# Nanobody variants against a Listeria winged helix-turn-helix protein

The target was the ArnR1-like winged helix-turn-helix domain-containing protein from Listeria.

Target sequence: MINKEFVKEKLCALTLLKQLNEKYLSFERIRVDPPRSLSVYDIKQVAYILDTFVTYGIVIFEVEGQDRVYYLTSLGKRLIQKVHQRQ

Starting nanobody, numbered sequentially along the chain: QVQLVESGGGLVQAGGSLRLSCAASRRLSDEWVMAWFRQAPGKEREFVAKIVLIGDRPTYGDSVKGRFTISRDKGKNTVYLQMDSLKPEDTAVYYCAARELRYTTSGEETYDYWGQGTQVTVSS

A model of the two together, with the target as the first chain:
Amino acid sequence: MINKEFVKEKLCALTLLKQLNEKYLSFERIRVDPPRSLSVYDIKQVAYILDTFVTYGIVIFEVEGQDRVYYLTSLGKRLIQKVHQRQ
Amino acid sequence: QVQLVESGGGLVQAGGSLRLSCAASRRLSDEWVMAWFRQAPGKEREFVAKIVLIGDRPTYGDSVKGRFTISRDKGKNTVYLQMDSLKPEDTAVYYCAARELRYTTSGEETYDYWGQGTQVTVSS
């Protein structure tokens, strides 16, 4: 039986990867003015998934004042490219 | 060890433009930051611009925002500073610097590698 929270987390994670593949993400901007695709997710869930991506080396961030700016790593880019090739 | 070499400095009239280049002696991975600083005679070194290589994300000092553009050539180990609408106040030695991208320490930037500098002089 598929847990609804795991499905929601996977959808949020895929959305974040798509956004990061287009452009780096300022956490402060997501918090204040999220893209429409991310506006349906709670900011705490977004932060949790970004932390998970950092732990697994999928994204990296730099602290800028009170903001964190997230970047997709080479590993993250390869994972997205493999998904595209399967389509 | 990384060596950085700046080029493109010179004398220019106010309102003019210059393009600085900074070449690194080896390929830097995307998990690096490259930056420009400047120092006018008798003044402290001032942050000008940086670029986080992994996302090509630029950041600018307030005094140059809107006039300067930092960029890089992904095929070359080179970072550029396009300087437009130059003012006499932009007269300085411009230094290229590099560091690894770090997760930690709010507000702390530590650059491990520095070039020898290139002179930019903007006449009235």

All structures and effects on binding reported here were predicted computationally, and none was measured in a laboratory.

## 1. Arg57Phe and Leu101Arg

Arg57Phe with Leu101Arg ranked far worse than the parent, the best design so far and here the starting nanobody. The variant could not be placed reliably on the target. In the parent, Arg57 of CDR2 lay against target Tyr24, Val69 and Tyr71 and formed a salt bridge with Glu64, while Leu101 of CDR3 rested on target Ile60 and Glu62. Losing the salt bridge or bringing a charge beside the nonpolar Ile60 could each have been responsible.

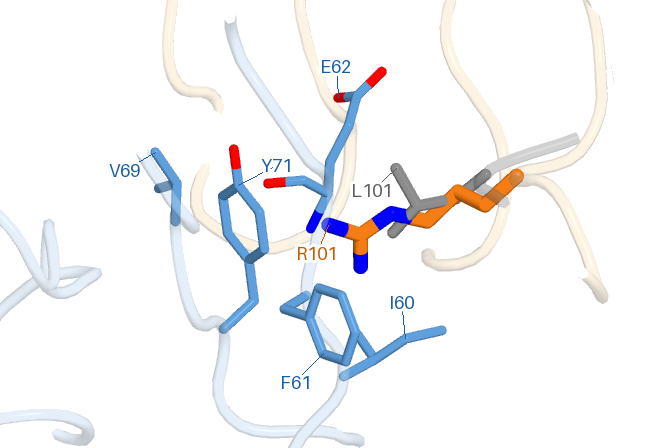
Leu101Arg near target Ile60, Phe61, Glu62, Val69 and Tyr71, overlaid on the parent's pose, with the old side chain gray, the new one orange and target residues blue. Throughout, dashed lines are the polar contacts of just the one model drawn; only those that persist from model to model count as bonds in the text.

## 2. Trp32Tyr and Met34Glu

The CDR1 mutations Trp32Tyr and Met34Glu were together predicted to be tolerated, leaving the ranking about the same. Neither position made lasting contact with the target before or after the change, and the parent was retained.

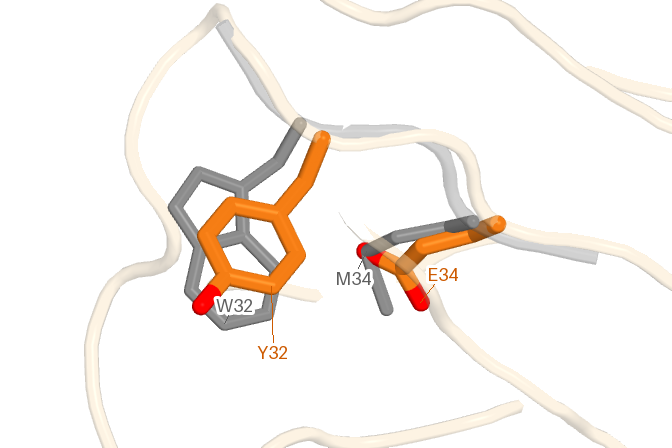
Trp32Tyr and Met34Glu, with no target residue close enough to be drawn.

## 3. Leu101Lys

Leu101Lys alone was predicted to be severely damaging and was discarded. No dependable binding pose remained to replace the leucine's contacts with target Ile60 and Glu62. Although lysine might in principle pair with the glutamate, the result suggested that nonpolar contact with Ile60 mattered more at this position.

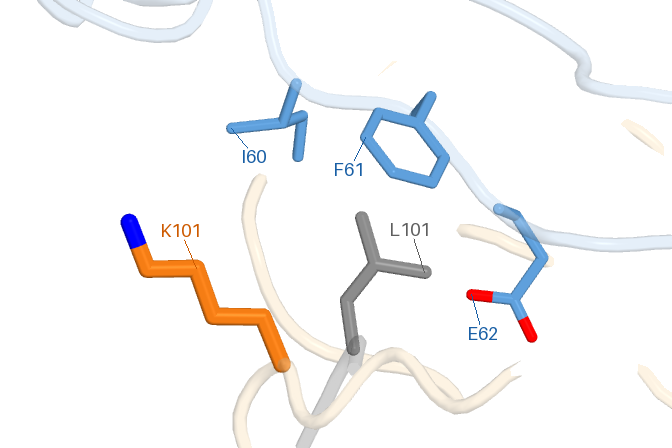
Leu101Lys with target Ile60, Phe61 and Glu62.

## 4. Glu109Arg

With Glu109Arg in CDR3, predicted binding was essentially unchanged, so the parent stayed. The glutamate had sat near the like charge of target Glu62. Reversing its charge removed that pairing, but the arginine found no stable partner, which suggested that the position was peripheral.

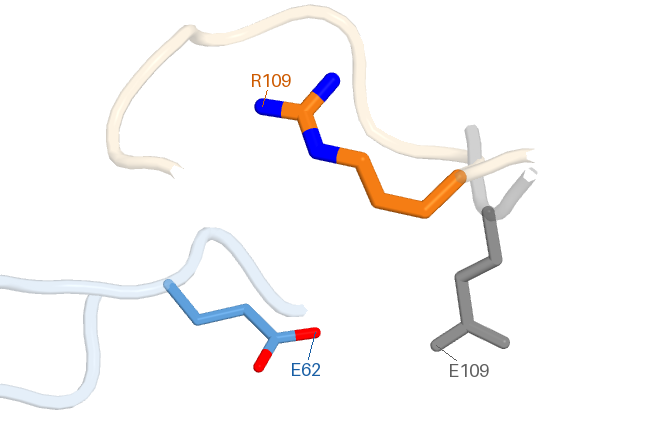
Glu109Arg with target Glu62.

## 5. Asp30Thr, Arg57Pro, Leu101Tyr and Tyr103Asn

The variant combining Asp30Thr, Arg57Pro, Leu101Tyr and Tyr103Asn was predicted to bind much more weakly and was rejected. Its position on the target was uncertain. Asp30 of CDR1 had made no regular contact, but proline could not reproduce the Arg57 salt bridge, and tyrosine added bulk beside target Ile60. Asparagine also removed the CDR3 ring that had lain against target Val54, Ile60 and Phe61. These effects could not be separated.

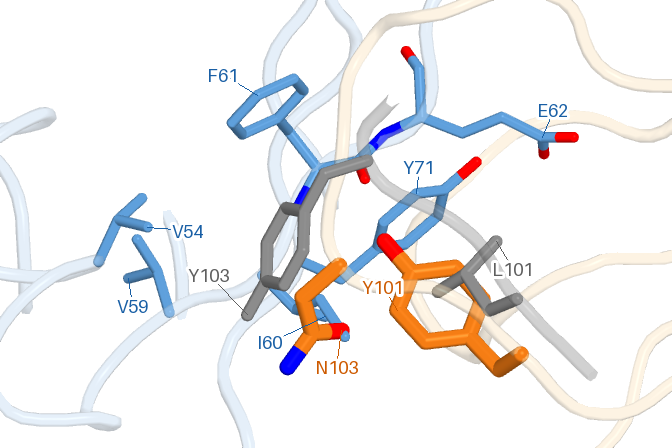
Tyr103Asn and Leu101Tyr, overlaid on the parent's pose, with target Val54, Val59, Ile60, Phe61, Glu62 and Tyr71.

## 6. Thr59Tyr

Thr59Tyr in CDR2 ranked level with the parent and was not kept. Whereas threonine only grazed target Glu64, tyrosine lay against it and hydrogen-bonded to the backbone of target Gly65. Binder Asp30 gained a salt bridge with target Lys77, and binder Glu31 reached Thr73 and the Ser74 backbone. However, binder Lys50 lost its salt bridge with Glu64, and binder Ile54 left Thr73. Gains and losses apparently cancelled.

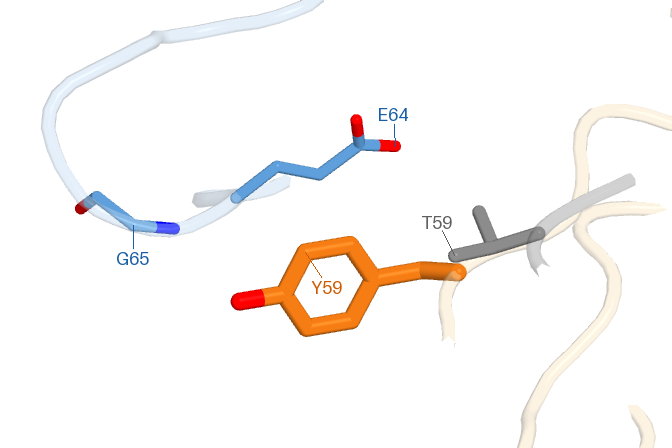
Thr59Tyr with target Glu64 and Gly65.

## 7. Lys50Asp, Gly55Pro, Leu101Ser and Tyr103Phe

Together, Lys50Asp, Gly55Pro, Leu101Ser and Tyr103Phe were predicted to weaken binding greatly, and the parent stood. No credible complex emerged. Lys50 of CDR2 had formed salt bridges with target Glu62 and Glu64, which aspartate would be expected to repel. Proline restricted the backbone where Gly55 had brushed target Tyr24 and Tyr71, serine offered Ile60 little nonpolar surface, and phenylalanine kept the ring but lacked the hydroxyl. The charge reversal was a plausible cause, although it was not isolated.

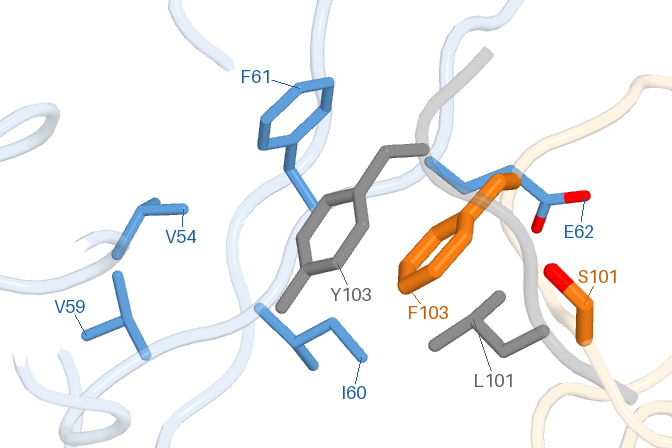
Tyr103Phe and Leu101Ser, overlaid on the parent's pose, with target Val54, Val59, Ile60, Phe61 and Glu62.

## 8. Trp32Tyr

On its own, Trp32Tyr was predicted to be advantageous, and this variant became the parent. Neither aromatic side chain made persistent contact with the target, but binder Thr105 in CDR3 gained a hydrogen bond to the backbone of target Val63. The effect was therefore probably indirect, perhaps through loop positioning. By comparison, Met34Glu appeared to have offset this benefit in variant 2.

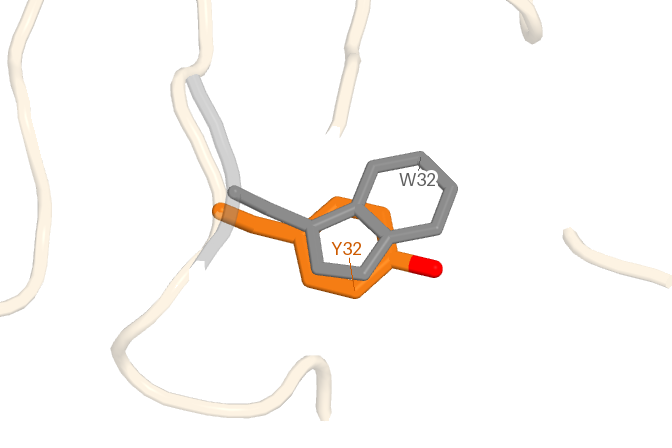
Trp32Tyr, with no target residue within drawing distance.

## 9. Arg102Leu and Tyr103Trp

A variant carrying Arg102Leu and Tyr103Trp was predicted to bind worse and was set aside. Binder position 102 made only glancing contacts with either side chain. Tryptophan still met target Phe61 but lost the tyrosine's contacts with Val54 and Ile60, and the hydrogen bond from binder Thr105 disappeared. The larger ring may have fitted poorly, though a contribution from Arg102Leu could not be excluded.

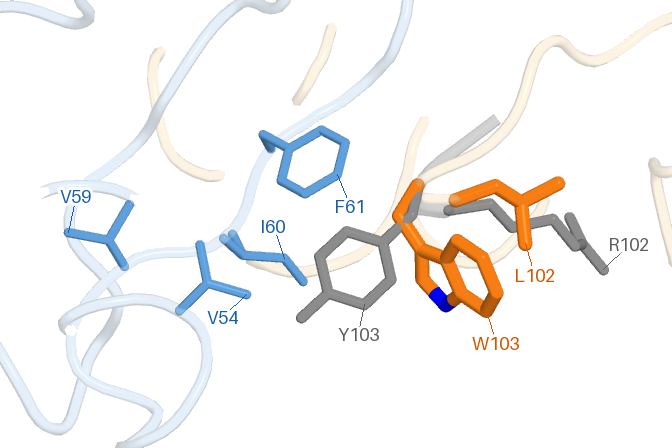
Tyr103Trp and Arg102Leu with target Val54, Val59, Ile60 and Phe61.

## 10. Val52Thr, Leu101Val, Tyr103Gln and Asp112Gln

The combination of Val52Thr, Leu101Val, Tyr103Gln and Asp112Gln was predicted to bind more tightly, and all of these mutations were carried forward. In CDR2, Thr52 preserved the valine's contact with target Tyr71 and added contact and a hydrogen bond with Glu62. Val101 kept target Ile60 but no longer reached Glu62 or Tyr71. Gln103 gave up target Val54, stayed against Ile60 and Phe61, and hydrogen-bonded to the Phe61 backbone, as suits an amide beside a β-strand.

Binder position 112 remained out of contact. Elsewhere, binder Ile54 gained contact with Ile60, and the Thr105 hydrogen bond was lost. The new polar interactions offered a plausible explanation, but no single mutation could be credited.

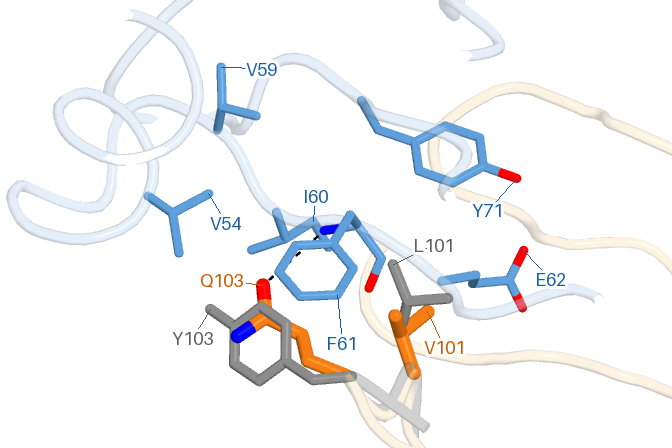
Tyr103Gln and Leu101Val with target Val54, Val59, Ile60, Phe61, Glu62 and Tyr71.

## 11. Thr52Val, Pro58Thr, Gln103Ser and Gln112Lys

Introducing Thr52Val, Pro58Thr, Gln103Ser and Gln112Lys gave a far worse ranking, and the parent was kept. Valine retained target Tyr71 but could not hydrogen-bond to Glu62. The short serine still touched target Phe61, yet lost both Ile60 and the backbone hydrogen bond. Binder positions 58 and 112 stayed clear of the target, while binder Thr59 lost a hydrogen bond it had made to Glu64 in the parent. New contacts with Glu62 from binder Val101 and the Arg102 backbone evidently did not compensate.

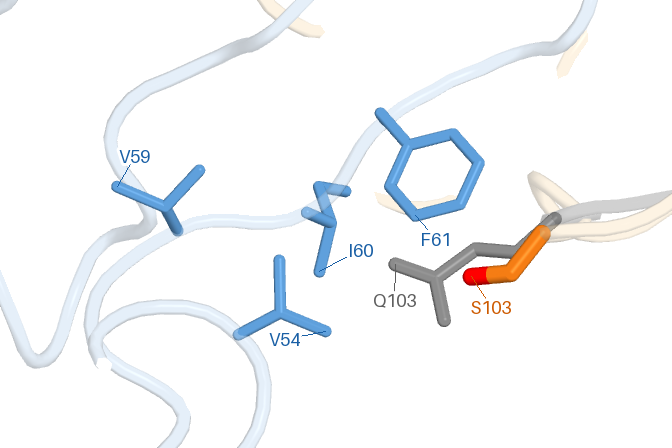
Gln103Ser with target Val54, Val59, Ile60 and Phe61.

## 12. Thr52Asn, Ile54Glu, Arg57Val and Gln103Arg

Thr52Asn, Ile54Glu, Arg57Val and Gln103Arg jointly were predicted to be highly damaging, and none was adopted. The binding pose became unreliable. Glutamate introduced a charge where binder Ile54 had covered target Ile60 and Tyr71, and valine lacked the reach and charge to pair with Glu64. The residues that had hydrogen-bonded to target Glu62 and the Phe61 backbone were also replaced, so several explanations remained open.

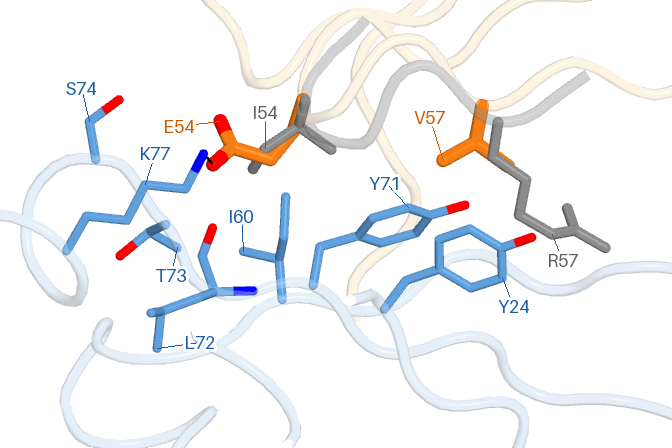
Arg57Val and Ile54Glu with target Tyr24, Ile60, Tyr71, Leu72, Thr73, Ser74 and Lys77.

## 13. Arg99Trp

The single CDR3 mutation Arg99Trp was predicted to weaken binding sharply and was dropped. Arginine had formed a salt bridge with target Glu62, whereas tryptophan made no sustained contact. Binder Val101 now touched Glu62, but Gln103 lost its hydrogen bond to the target Phe61 backbone. Arg99 thus seemed both to counter the target's charge and to help position CDR3.

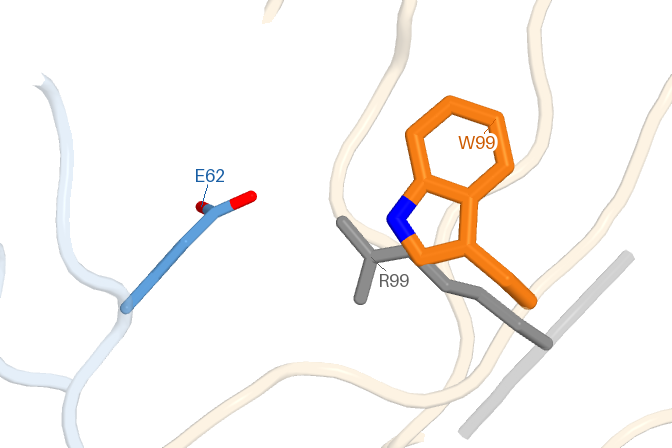
Arg99Trp with target Glu62.

## 14. Thr104Ser

Thr104Ser made no appreciable difference to the ranking, and the parent was unchanged. Both side chains merely skimmed target Val63, so the threonine methyl group in this part of CDR3 probably contributed little.

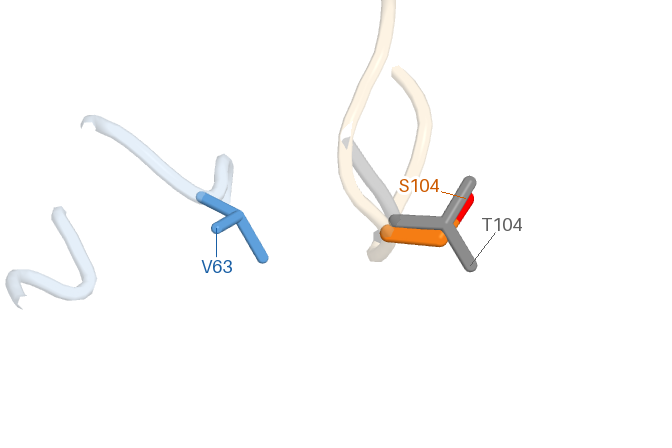
Thr104Ser with target Val63.

## 15. Lys50Glu and Thr105Ile

Paired, Lys50Glu and Thr105Ile were predicted to bind far worse and were rejected. The complex could not be modelled with confidence. Binder Thr105 had been only marginally in contact with target Val63, whereas Lys50 had paired with both Glu62 and Glu64. As in variant 7, an acid facing these glutamates was the likelier cause, although neither variant tested it alone.

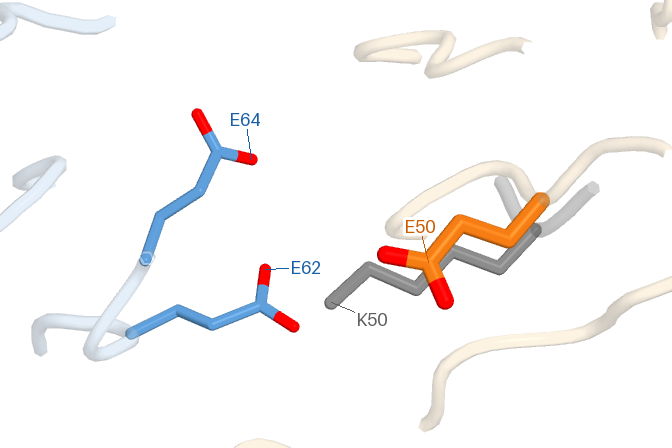
Lys50Glu with target Glu62 and Glu64.

## 16. Arg57Lys and Thr59Asp

Arg57Lys with Thr59Asp ranked better, giving a new parent. Lysine preserved the salt bridge with target Glu64 and the contacts with Tyr24, Val69 and Tyr71, and it also lay directly against Glu64, as binder Lys50 now did. Asp59 touched the same glutamate, but exchanged the threonine's hydrogen bond for a like-charge pairing. Binder Thr52 lost its contact and hydrogen bond with target Glu62. Closer enclosure of Glu64 by the lysines may have outweighed these costs, but the contacts did not fully explain the gain or show which mutation produced it.

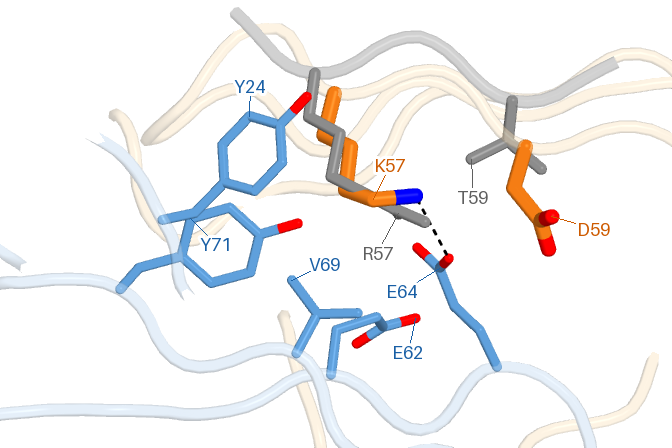
Arg57Lys and Thr59Asp with target Tyr24, Glu62, Glu64, Val69 and Tyr71.

## 17. Gln103Met

For Gln103Met, much weaker binding was predicted, and the glutamine was retained. Methionine is similar in length but has no amide. It lost target Ile60, Phe61 and the backbone hydrogen bond, and only grazed Val63. Binder Lys57 and Asp59 also lost close contact with target Glu64, although binder Thr52 regained Glu62 and binder Glu31 met Ile60. A flexible nonpolar chain apparently could not anchor this position.

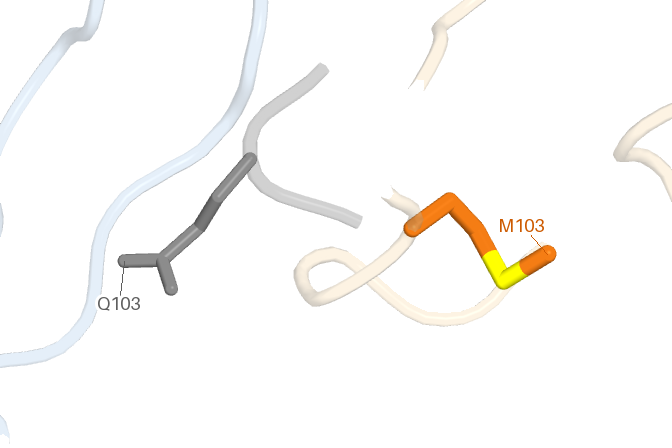
Gln103Met, with the parent laid onto the new pose and no target residue near enough to be drawn.

## The final design and the target's preferences

Variant 16 was the best design overall. It ranked far better than the starting nanobody, had a confidently predicted interface, and carried Trp32Tyr, Val52Thr, Arg57Lys, Thr59Asp, Leu101Val, Tyr103Gln and Asp112Gln.

Final sequence: QVQLVESGGGLVQAGGSLRLSCAASRRLSDEYVMAWFRQAPGKEREFVAKITLIGDKPDYGDSVKGRFTISRDKGKNTVYLQMDSLKPEDTAVYYCAAREVRQTTSGEETYQYWGQGTQVTVSS

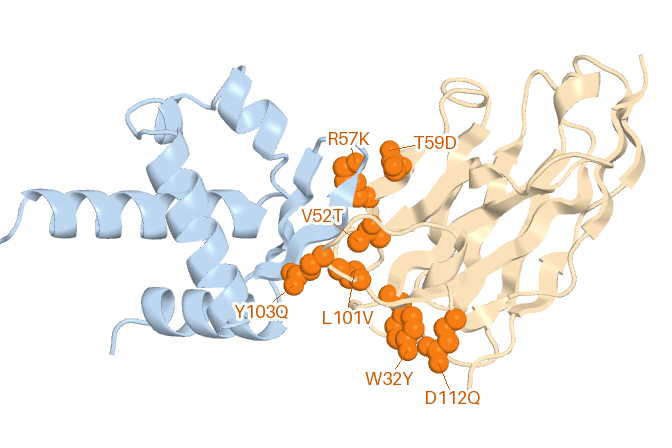
The final complex, with the target pale blue, the binder pale orange and the side chains that differ from the start as orange spheres.

The predictions favored positive charge facing the target's strand residues Glu62 and Glu64. Binder Lys50 paired with both, Arg99 with Glu62, and lysine or arginine at position 57 with Glu64, while also lying across Tyr24, Val69 and Tyr71. Every variant that removed one of these charges ranked far worse, although only Arg99 was tested alone. Asp59 was accommodated beside Glu64, but was not shown to help.

Around target Ile60 and Tyr71, the predictions favored uncharged aliphatic or β-branched side chains: threonine or valine at binder position 52, isoleucine at 54, and valine or leucine at 101. Position 103 needed to stay against target Ile60 and Phe61, as both tyrosine and glutamine did, with glutamine adding a backbone hydrogen bond. Tyrosine was preferred at position 32 despite making no steady contact, and the changes tried at 104 and 109 mattered little. The clearest substitutions to avoid were lysine at 101, tryptophan at 99 and methionine at 103, with acidic residues at 50 also likely to be unfavorable.